# A helical minibinder for a Streptomyces PspA/IM30 family protein

The target was a PspA/IM30 family protein from Streptomyces, possibly one domain of it: MSDWGVALIAAGSAIAGSVVTGWLTRSAGFRQAAAAQLAGEEQAAAARLAGEQQAQAVLKTVQQTLEAQARTQQLETKREVYVAFLQAAQALVEDRKRAQGALDEALLAEAQRTYQVLRLEGPDNVTAHAQFLMQAIDDSLADRSVGVAEIEHFLYNYVTVAQRHLLEPWGWMGRSRSYWIAGGTTEPPATAP

The starting binder was a 63-residue design with three helices: MDYEKMLNVHVLDFNEAAEAGKPDYVRQTFDLFRELFYISGDPDFLPYFEEMEEIFEEYLAAQ

Backbone model:
Amino acid sequence: MSDWGVALIAAGSAIAGSVVTGWLTRSAGFRQAAAAQLAGEEQAAAARLAGEQQAQAVLKTVQQTLEAQARTQQLETKREVYVAFLQAAQALVEDRKRAQGALDEALLAEAQRTYQVLRLEGPDNVTAHAQFLMQAIDDSLADRSVGVAEIEHFLYNYVTVAQRHLLEPWGWMGRSRSYWIAGGTTEPPATAP
Amino acid sequence: MDYEKMLNVHVLDFNEAAEAGKPDYVRQTFDLFRELFYISGDPDFLPYFEEMEEIFEEYLAAQ
Repeated sequence: MSDWGVALIAAGSAIAGSVVTGWLTRSAGFRQAAAAQLAGEEQAAAARLAGEQQAQAVLKTVQQTLEAQARTQQLETKREVYVAFLQAAQALVEDRKRAQGALDEALLAEAQRTYQVLRLEGPDNVTAHAQFLMQAIDDSLADRSVGVAEIEHFLYNYVTVAQRHLLEPWGWMGRSRSYWIAGGTTEPPATAP
Repeated sequence: MDYEKMLNVHVLDFNEAAEAGKPDYVRQTFDLFRELFYISGDPDFLPYFEEMEEIFEEYLAAQ
């Protein structure tokens, strides 16, 4: 990949050099040694400038390509992590919907494993929604008042937030925070119980 | 279940969607906030829900 920039620079320089050299070699109509020498020096300077400009353009293109490749790899890694947790969580939800047996502990262990990987790789709001889903599942095991409908809400919530961050991985985070709560400038409500 | 923390995260999601100019996501986030408020069953969150409802209506009117 990095060798493409060097190859393009070499090709551009060779083409420009060949044109200048050919023109000077054919110097038909030039009879004064001083005039030919001056014309050759001007064409060599132009070729050098063109080569420098082409080299700068290629370097910029290489940098942009490398940055795009890095972003693509990061997105693919995030997608794999988000989907792995989704698949594990969906398997748990489907197990709970069948309502016929005890929760499969292997499914729970896999969901917990993929959740921990997600905590390492995902942004805070995606991981927060994954945590809410895991908490709802845990609560459903301990307290029958948490049912399948509640778990499905948190599953849909996670999918919505994860999709949003996969579709726009760079546009949401790190920009100014505009708040539409209580006139657009306030902190979240006070929370002490 | 820490419903207050969950509601607060939804508000942050709402603000992010609004700043990004994504009305469909703003509506989705408000709908999720509303459903979570109902699931919580805690009347202490009613003023919070009513405030978010006003903010969402103001957002829609500004579109």

The site lay on the target's helices from Asn125 to Arg164 and on the loop region that followed. It offered aromatic surfaces such as Phe132, Phe154 and Trp180 alongside polar and charged groups such as His129, Asn157, Arg164 and Glu168. Here, residues numbered above 63 belong to the target, and all others to the binder.

All structures and binding outcomes described here were computed, and none was measured. Each round made one or two mutations in the parent, the best design up to that point.

## Helix 2 and the margins of helix 1

Round 1 put valine in place of Ala17 and lysine in place of Glu35, and the pair was predicted to weaken binding. In the parent, Ala17 only grazed the target's Arg164, while Glu35 lay against His153 and hydrogen-bonded to it. The variant could not be placed reliably on the target, so its contacts were unknown. Lysine cannot accept a hydrogen bond as a carboxylate does, and branched valine suits a helix less well than alanine, so either could have contributed.

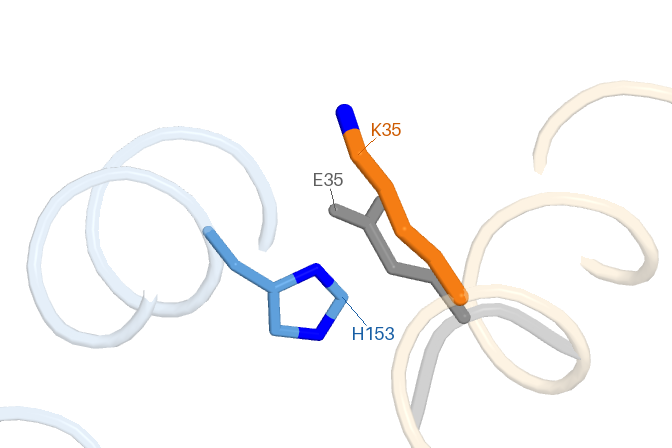
Lysine in place of Glu35 beside His153, with the variant overlaid on the parent's pose, the old side chain in gray, the new one in orange and the target in blue. Dashes in these pictures mark polar contacts in a single prediction; the text follows the consensus of the predictions, so the two can differ.

In round 2, isoleucine in place of Glu4 and threonine in place of Leu32 were expected to hurt. Glu4 had only brushed Pro189, but Leu32, in helix 2, rested on the target's Tyr156, Asn157 and Thr160. No trustworthy pose emerged. Threonine is shorter and more polar than leucine and may have left that surface poorly covered.

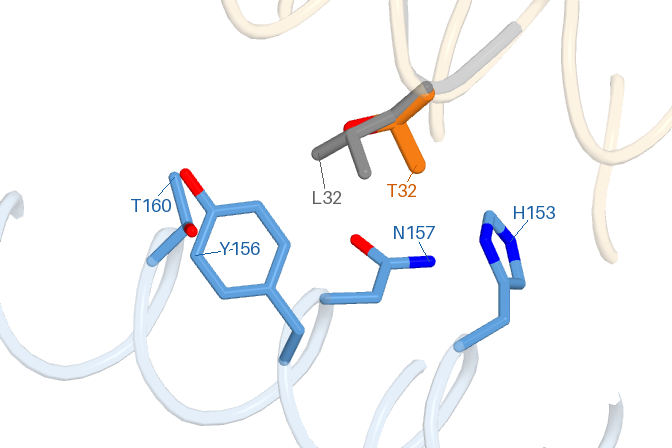
Threonine in place of Leu32, overlaid on the parent's pose, with His153, Tyr156, Asn157 and Thr160.

Round 3 introduced glutamine in place of Lys5 and lysine in place of Asn15. This variant was predicted to bind more weakly, and its position on the target was uncertain. Both original residues were marginal, Lys5 near Gln131 and Phe132, and Asn15 near Tyr179, Trp180 and Ile181. Such light contacts did not explain the loss.

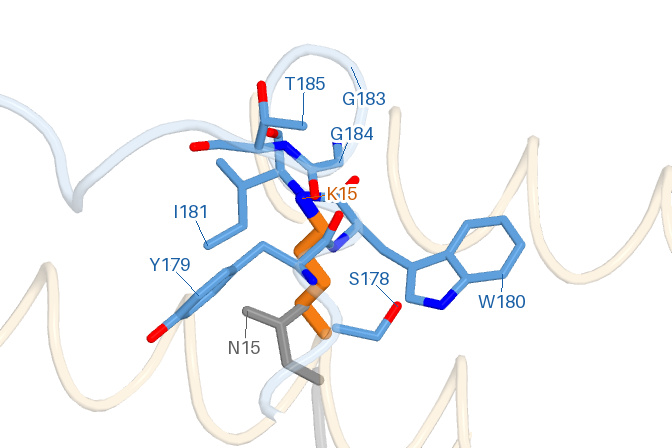
Lysine in place of Asn15, overlaid on the parent's pose, beside the target segment containing Tyr179, Trp180 and Ile181.

With methionine in place of Lys5 and glutamate in place of Leu12, round 4 left predicted binding about the same. Met5 skimmed Phe132 much as lysine had, and Glu12 gave up leucine's faint contact with Tyr179. Little interface was gained or lost, and the parent was retained.

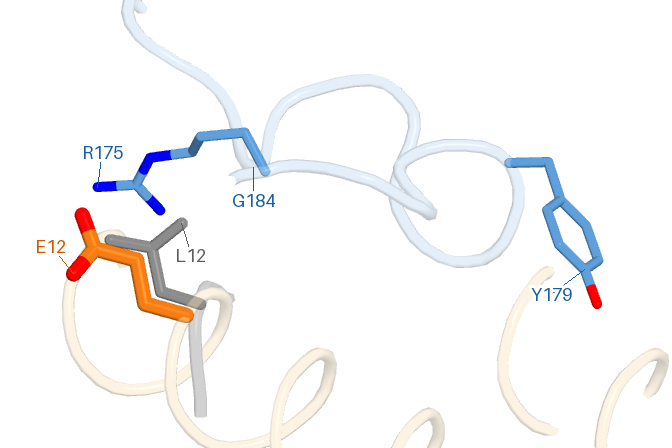
Glutamate in place of Leu12, with Arg175, Tyr179 and Gly184.

## The target's tail, Leu32 and the polar contacts

Round 5 placed tyrosine in place of Asn8, a single mutation predicted to weaken binding. Asn8 sat in helix 1, just within reach of Pro188, Pro189 and Thr191 in the target's tail. Aromatic rings often stack well against proline, yet this variant had no dependable pose. The ring may have been too bulky for the position.

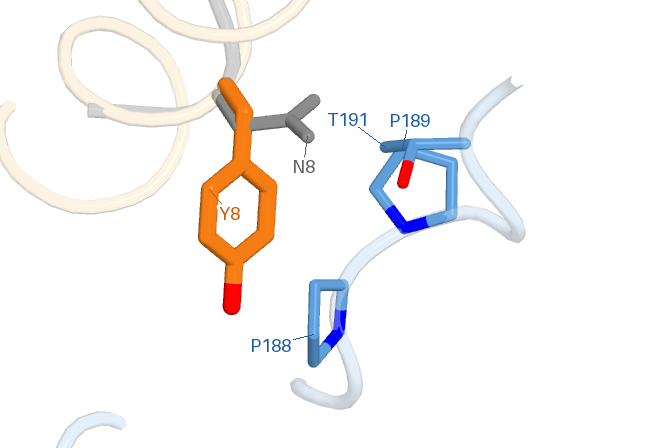
Tyrosine in place of Asn8, with Pro188, Pro189 and Thr191.

Tryptophan in place of Asn8 and serine in place of Leu32 followed in round 6 and were expected to hurt. The binding arrangement was again unresolved. Tryptophan set an even larger ring near the prolines, while serine removed most of the side chain that had covered Tyr156, Asn157 and Thr160. Both were plausible causes.

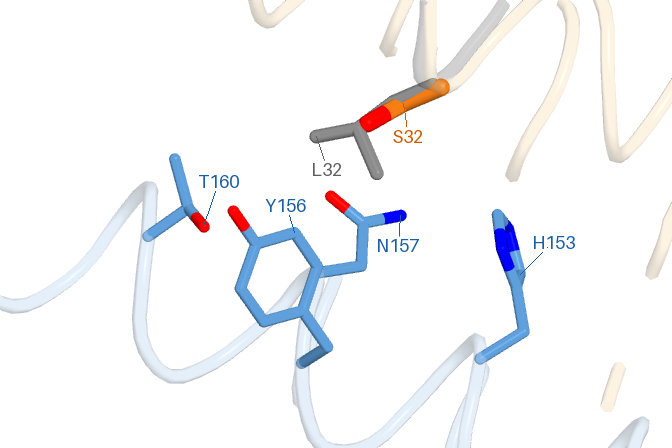
Serine in place of Leu32, overlaid on the parent's pose, with His153, Tyr156, Asn157 and Thr160.

Round 7 combined tyrosine in place of Glu16 with glutamate in place of Leu32, and weaker binding was predicted, with no credible pose. Glu16 had hydrogen-bonded to Asn125 and leaned on Trp172, a fit that a rigid ring might not reproduce. Glu32 would have brought a charge to the surface leucine had covered. Every polar replacement for Leu32 had now fared poorly, suggesting a need for a hydrophobic side chain, although each had come with a second mutation.

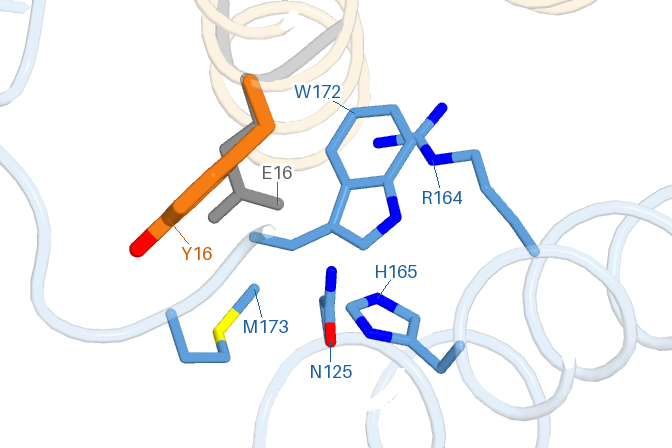
Tyrosine in place of Glu16, overlaid on the parent's pose, with neighbours including Asn125, Arg164 and Trp172.

In round 8, glutamate in place of Lys22 and glutamine in place of Glu51 were predicted to weaken binding. Lys22, in the loop after helix 1, had formed a salt bridge with the target's Glu168, whereas Glu51 in helix 3 had no lasting contact. The variant's pose was too uncertain to interpret, but turning an attractive charge pair into a repulsive one was the likelier cause.

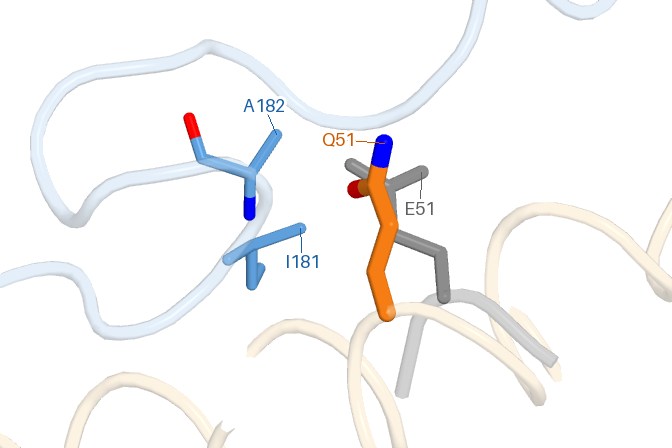
Glutamine in place of Glu51, overlaid on the parent's pose, with Ile181 and Ala182.

Asparagine in place of Asp13 and alanine in place of Glu51 made up round 9, and the variant was predicted to bind more weakly. It too lacked a reliable pose. Asp13 had hydrogen-bonded to His129, while Glu51 made no consistent contact. Asparagine keeps aspartate's size but loses its charge, which may have mattered so near His129 and Arg164.

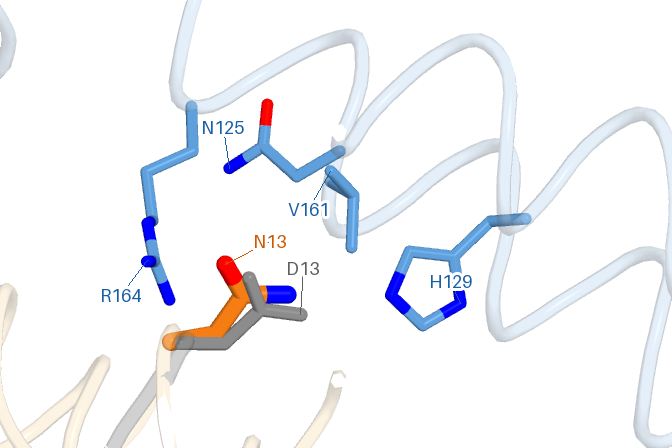
Asparagine in place of Asp13, overlaid on the parent's pose, with Asn125, His129, Val161 and Arg164.

## Helix 3, the binder's loop and position 10

Round 10 put phenylalanine in place of Leu7 and leucine in place of Ile55, which together were predicted to strengthen binding. Neither residue at position 7 kept in contact with the target. Ile55 had rested on Ile181, whereas Leu55 met Trp180. As the binder shifted, its Val11 and Asn15 also settled against Trp180, and Gln28 gained a hydrogen bond to Arg164. The benefit may have come from this reseating, though neither mutation could be credited alone. Both were carried forward in the new parent.

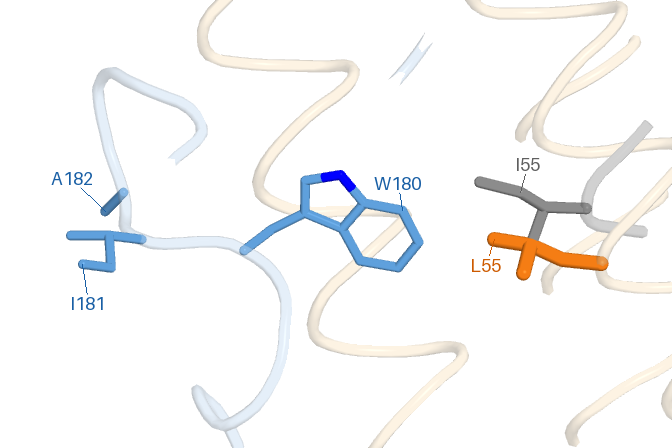
Leucine in place of Ile55, with Trp180, Ile181 and Ala182.

Methionine in place of Lys22 and aspartate in place of Tyr48, in round 11, were expected to hurt. The pose moved, and although Met22 still lay against Glu168, it could not form the salt bridge. Position 48 had no persistent target contact before or after. Together with round 8, this suggested that the positive charge at position 22 mattered, though losing Tyr48 might also have disturbed the binder's fold.

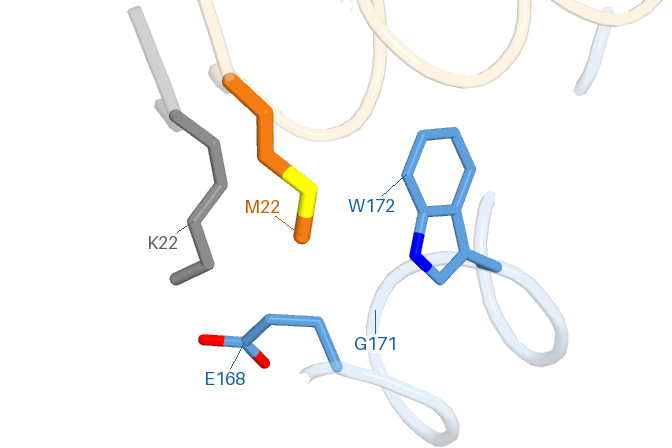
Methionine in place of Lys22, with Glu168, Gly171 and Trp172.

Round 12 made one mutation, phenylalanine in place of His10, and was predicted to strengthen binding greatly. His10 had hydrogen-bonded to Asn157, while Phe10 instead pressed against the target's His129. The binder shifted so that Lys5 hydrogen-bonded to Gln131, the backbone of Leu32 hydrogen-bonded to His153, and Leu36 reached His153 as well. Val11 and Asn15 left Trp180. A nonpolar ring costs less to remove from water than histidine does, and here its fit apparently outweighed the lost hydrogen bond. This variant became the parent.

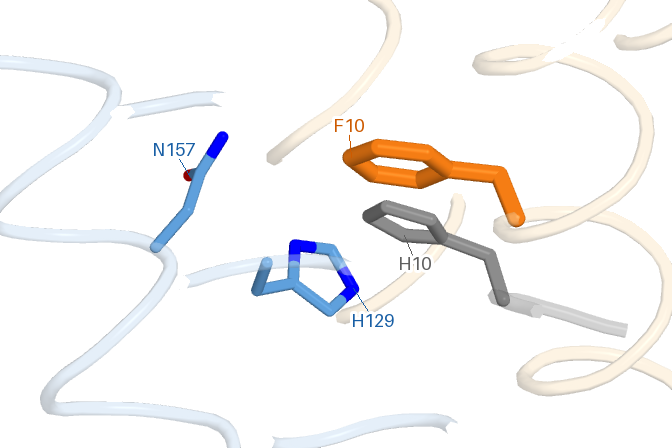
Phenylalanine in place of His10, with His129 and Asn157.

## The region around Arg164

In round 13, lysine in place of Asp13 and tyrosine in place of Ala17 were predicted to weaken binding severely, and no convincing pose remained. In this parent, Asp13 hydrogen-bonded to Asn125 and His129, while Ala17 made no regular contact. Lysine would have removed an acceptor and brought a positive charge near Arg164. That was a plausible cause, although the tyrosine's part could not be separated.

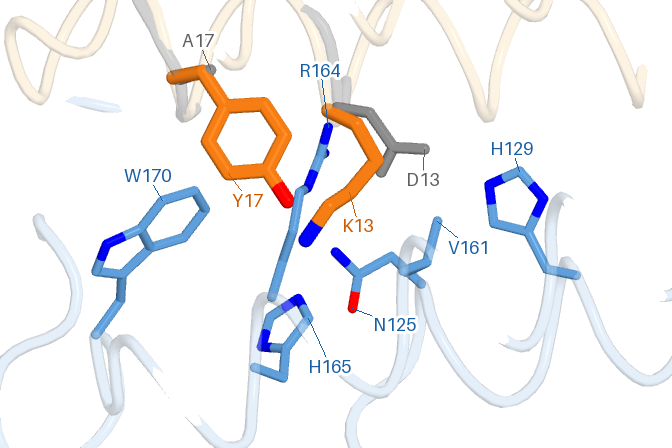
Lysine in place of Asp13 and tyrosine in place of Ala17, overlaid on the parent's pose, with neighbours including Asn125, His129, Arg164 and Trp170.

The variant of round 14, with glutamate in place of Asp13 and valine in place of Ile39, was predicted to bind more tightly. Glu13 kept the hydrogen bond to His129, lay against Asn125 instead of hydrogen-bonding to it, and formed a salt bridge with Arg164. Val39 retained isoleucine's contacts with Glu150 and His153 but no longer reached Ala149.

In the shifted pose, Glu16 traded its hydrogen bond to Asn125 for contact with Trp172, and the backbone hydrogen bonds from Tyr25 to Arg164 and from Leu32 to His153 disappeared. Glutamate's extra methylene group probably let the charge reach Arg164, but the gain belonged to the pair of mutations, and both passed into the new parent.

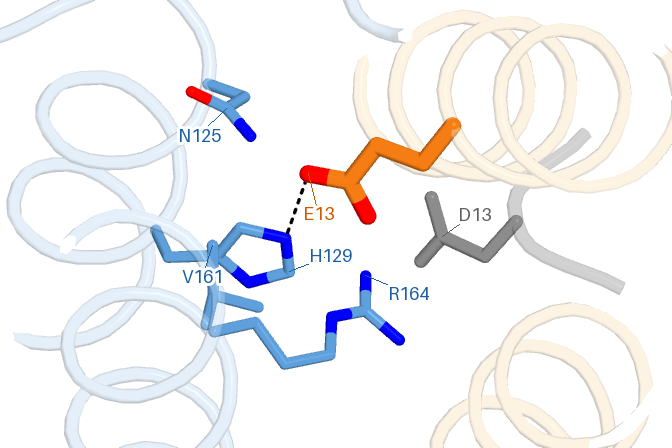
Glutamate in place of Asp13, with Asn125, His129, Val161 and Arg164.

Round 15 brought tyrosine in place of Ala17 and methionine in place of Glu19, with little change in predicted binding. The pose adjusted, and Tyr17 lay along Arg164 and hydrogen-bonded to it, where alanine had made no lasting contact. Met19 rested on Trp180, which Glu19 had only skimmed along with Tyr179. These added contacts brought no net benefit, so the parent stayed. Tyrosine's tolerance here pointed toward Lys13 as the problem in round 13, although the parents differed.

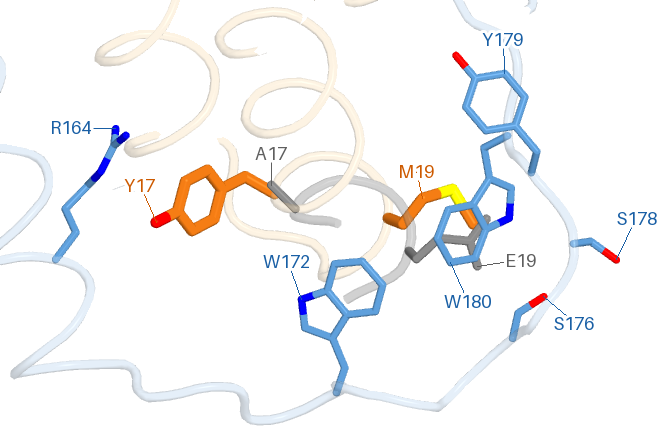
Tyrosine in place of Ala17 and methionine in place of Glu19, with neighbours including Arg164, Tyr179 and Trp180.

Tyrosine in place of Phe14 and lysine in place of Tyr25, in round 16, were expected to hurt badly. Position 14 stayed off the target in both designs. Tyr25 had lain against Arg164 and Glu168 and hydrogen-bonded to the latter, and Lys25 kept none of this. The binder moved, losing the links from Glu13 and Gln28 to Arg164 and the contact of Glu16 with Trp172. The Tyr25 ring probably supported this whole network, though a new hydroxyl at position 14 could also have upset the binder's own packing.

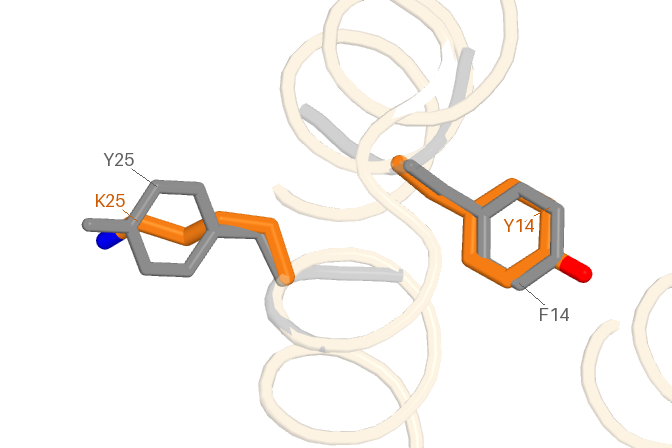
Lysine in place of Tyr25 and tyrosine in place of Phe14, with the parent overlaid on the new pose and no target residue near enough to draw.

In round 17, lysine in place of Arg27 left predicted binding essentially unchanged. Neither side chain engaged the target, and the positive charge was conserved. Glu13 picked up a contact with Trp172 without evident benefit, and the mutation was not kept.

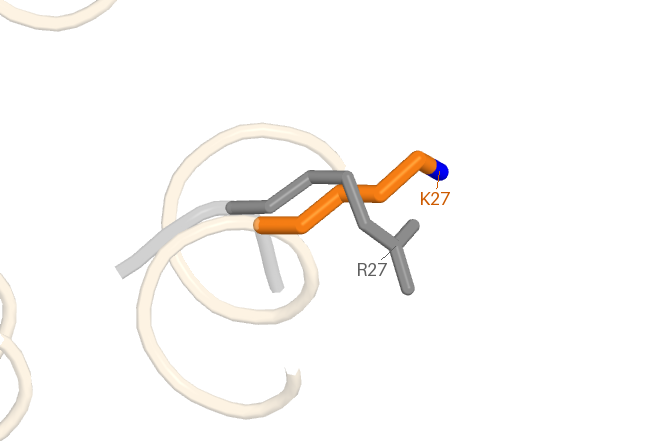
Lysine in place of Arg27, with no target residue near enough to draw.

## The final design

The best design came from round 14 and carried Phe7, Phe10, Glu13, Val39 and Leu55. It was predicted to bind far more tightly than the starting design, and its interface was modelled with confidence.

Its sequence was: MDYEKMFNVFVLEFNEAAEAGKPDYVRQTFDLFRELFYVSGDPDFLPYFEEMEELFEEYLAAQ

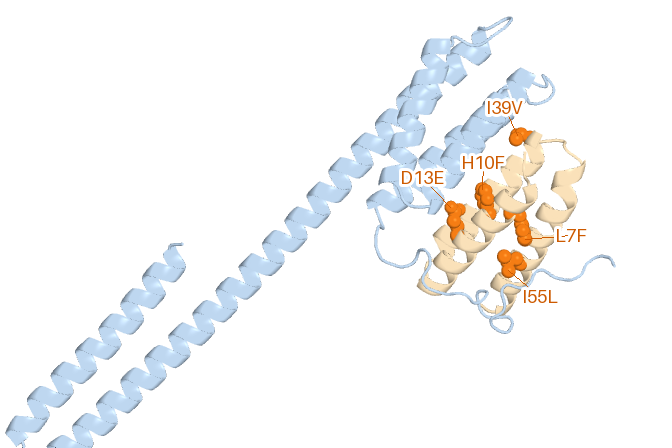
The final complex, with the target in pale blue, the binder in pale orange and the side chains that differ from the start as orange spheres.

## What the target wants from a binder

The predictions favored nonpolar side chains along the target's helices. Binder Met1, Met6 and Val9 covered the area around Phe132, while Leu32, Leu36 and Val39 followed the helix from Glu150 to Thr160. The clearest single preference was for phenylalanine over histidine at position 10, against His129.

Around Arg164 and Glu168, the predictions favored complementary polar groups. These were an acid at position 13, best seen as glutamate reaching both His129 and Arg164, hydrogen-bonding side chains at 28 and 29, tyrosine at 25, and lysine at 22 opposite Glu168.

They argued against a bulky aromatic ring at position 8 and, on the less direct evidence of paired mutations, against polar residues at 32, loss of the charge at 13 or 22, and removal of the ring at 25. Extra contacts from positions 17 and 19 offered no predicted advantage.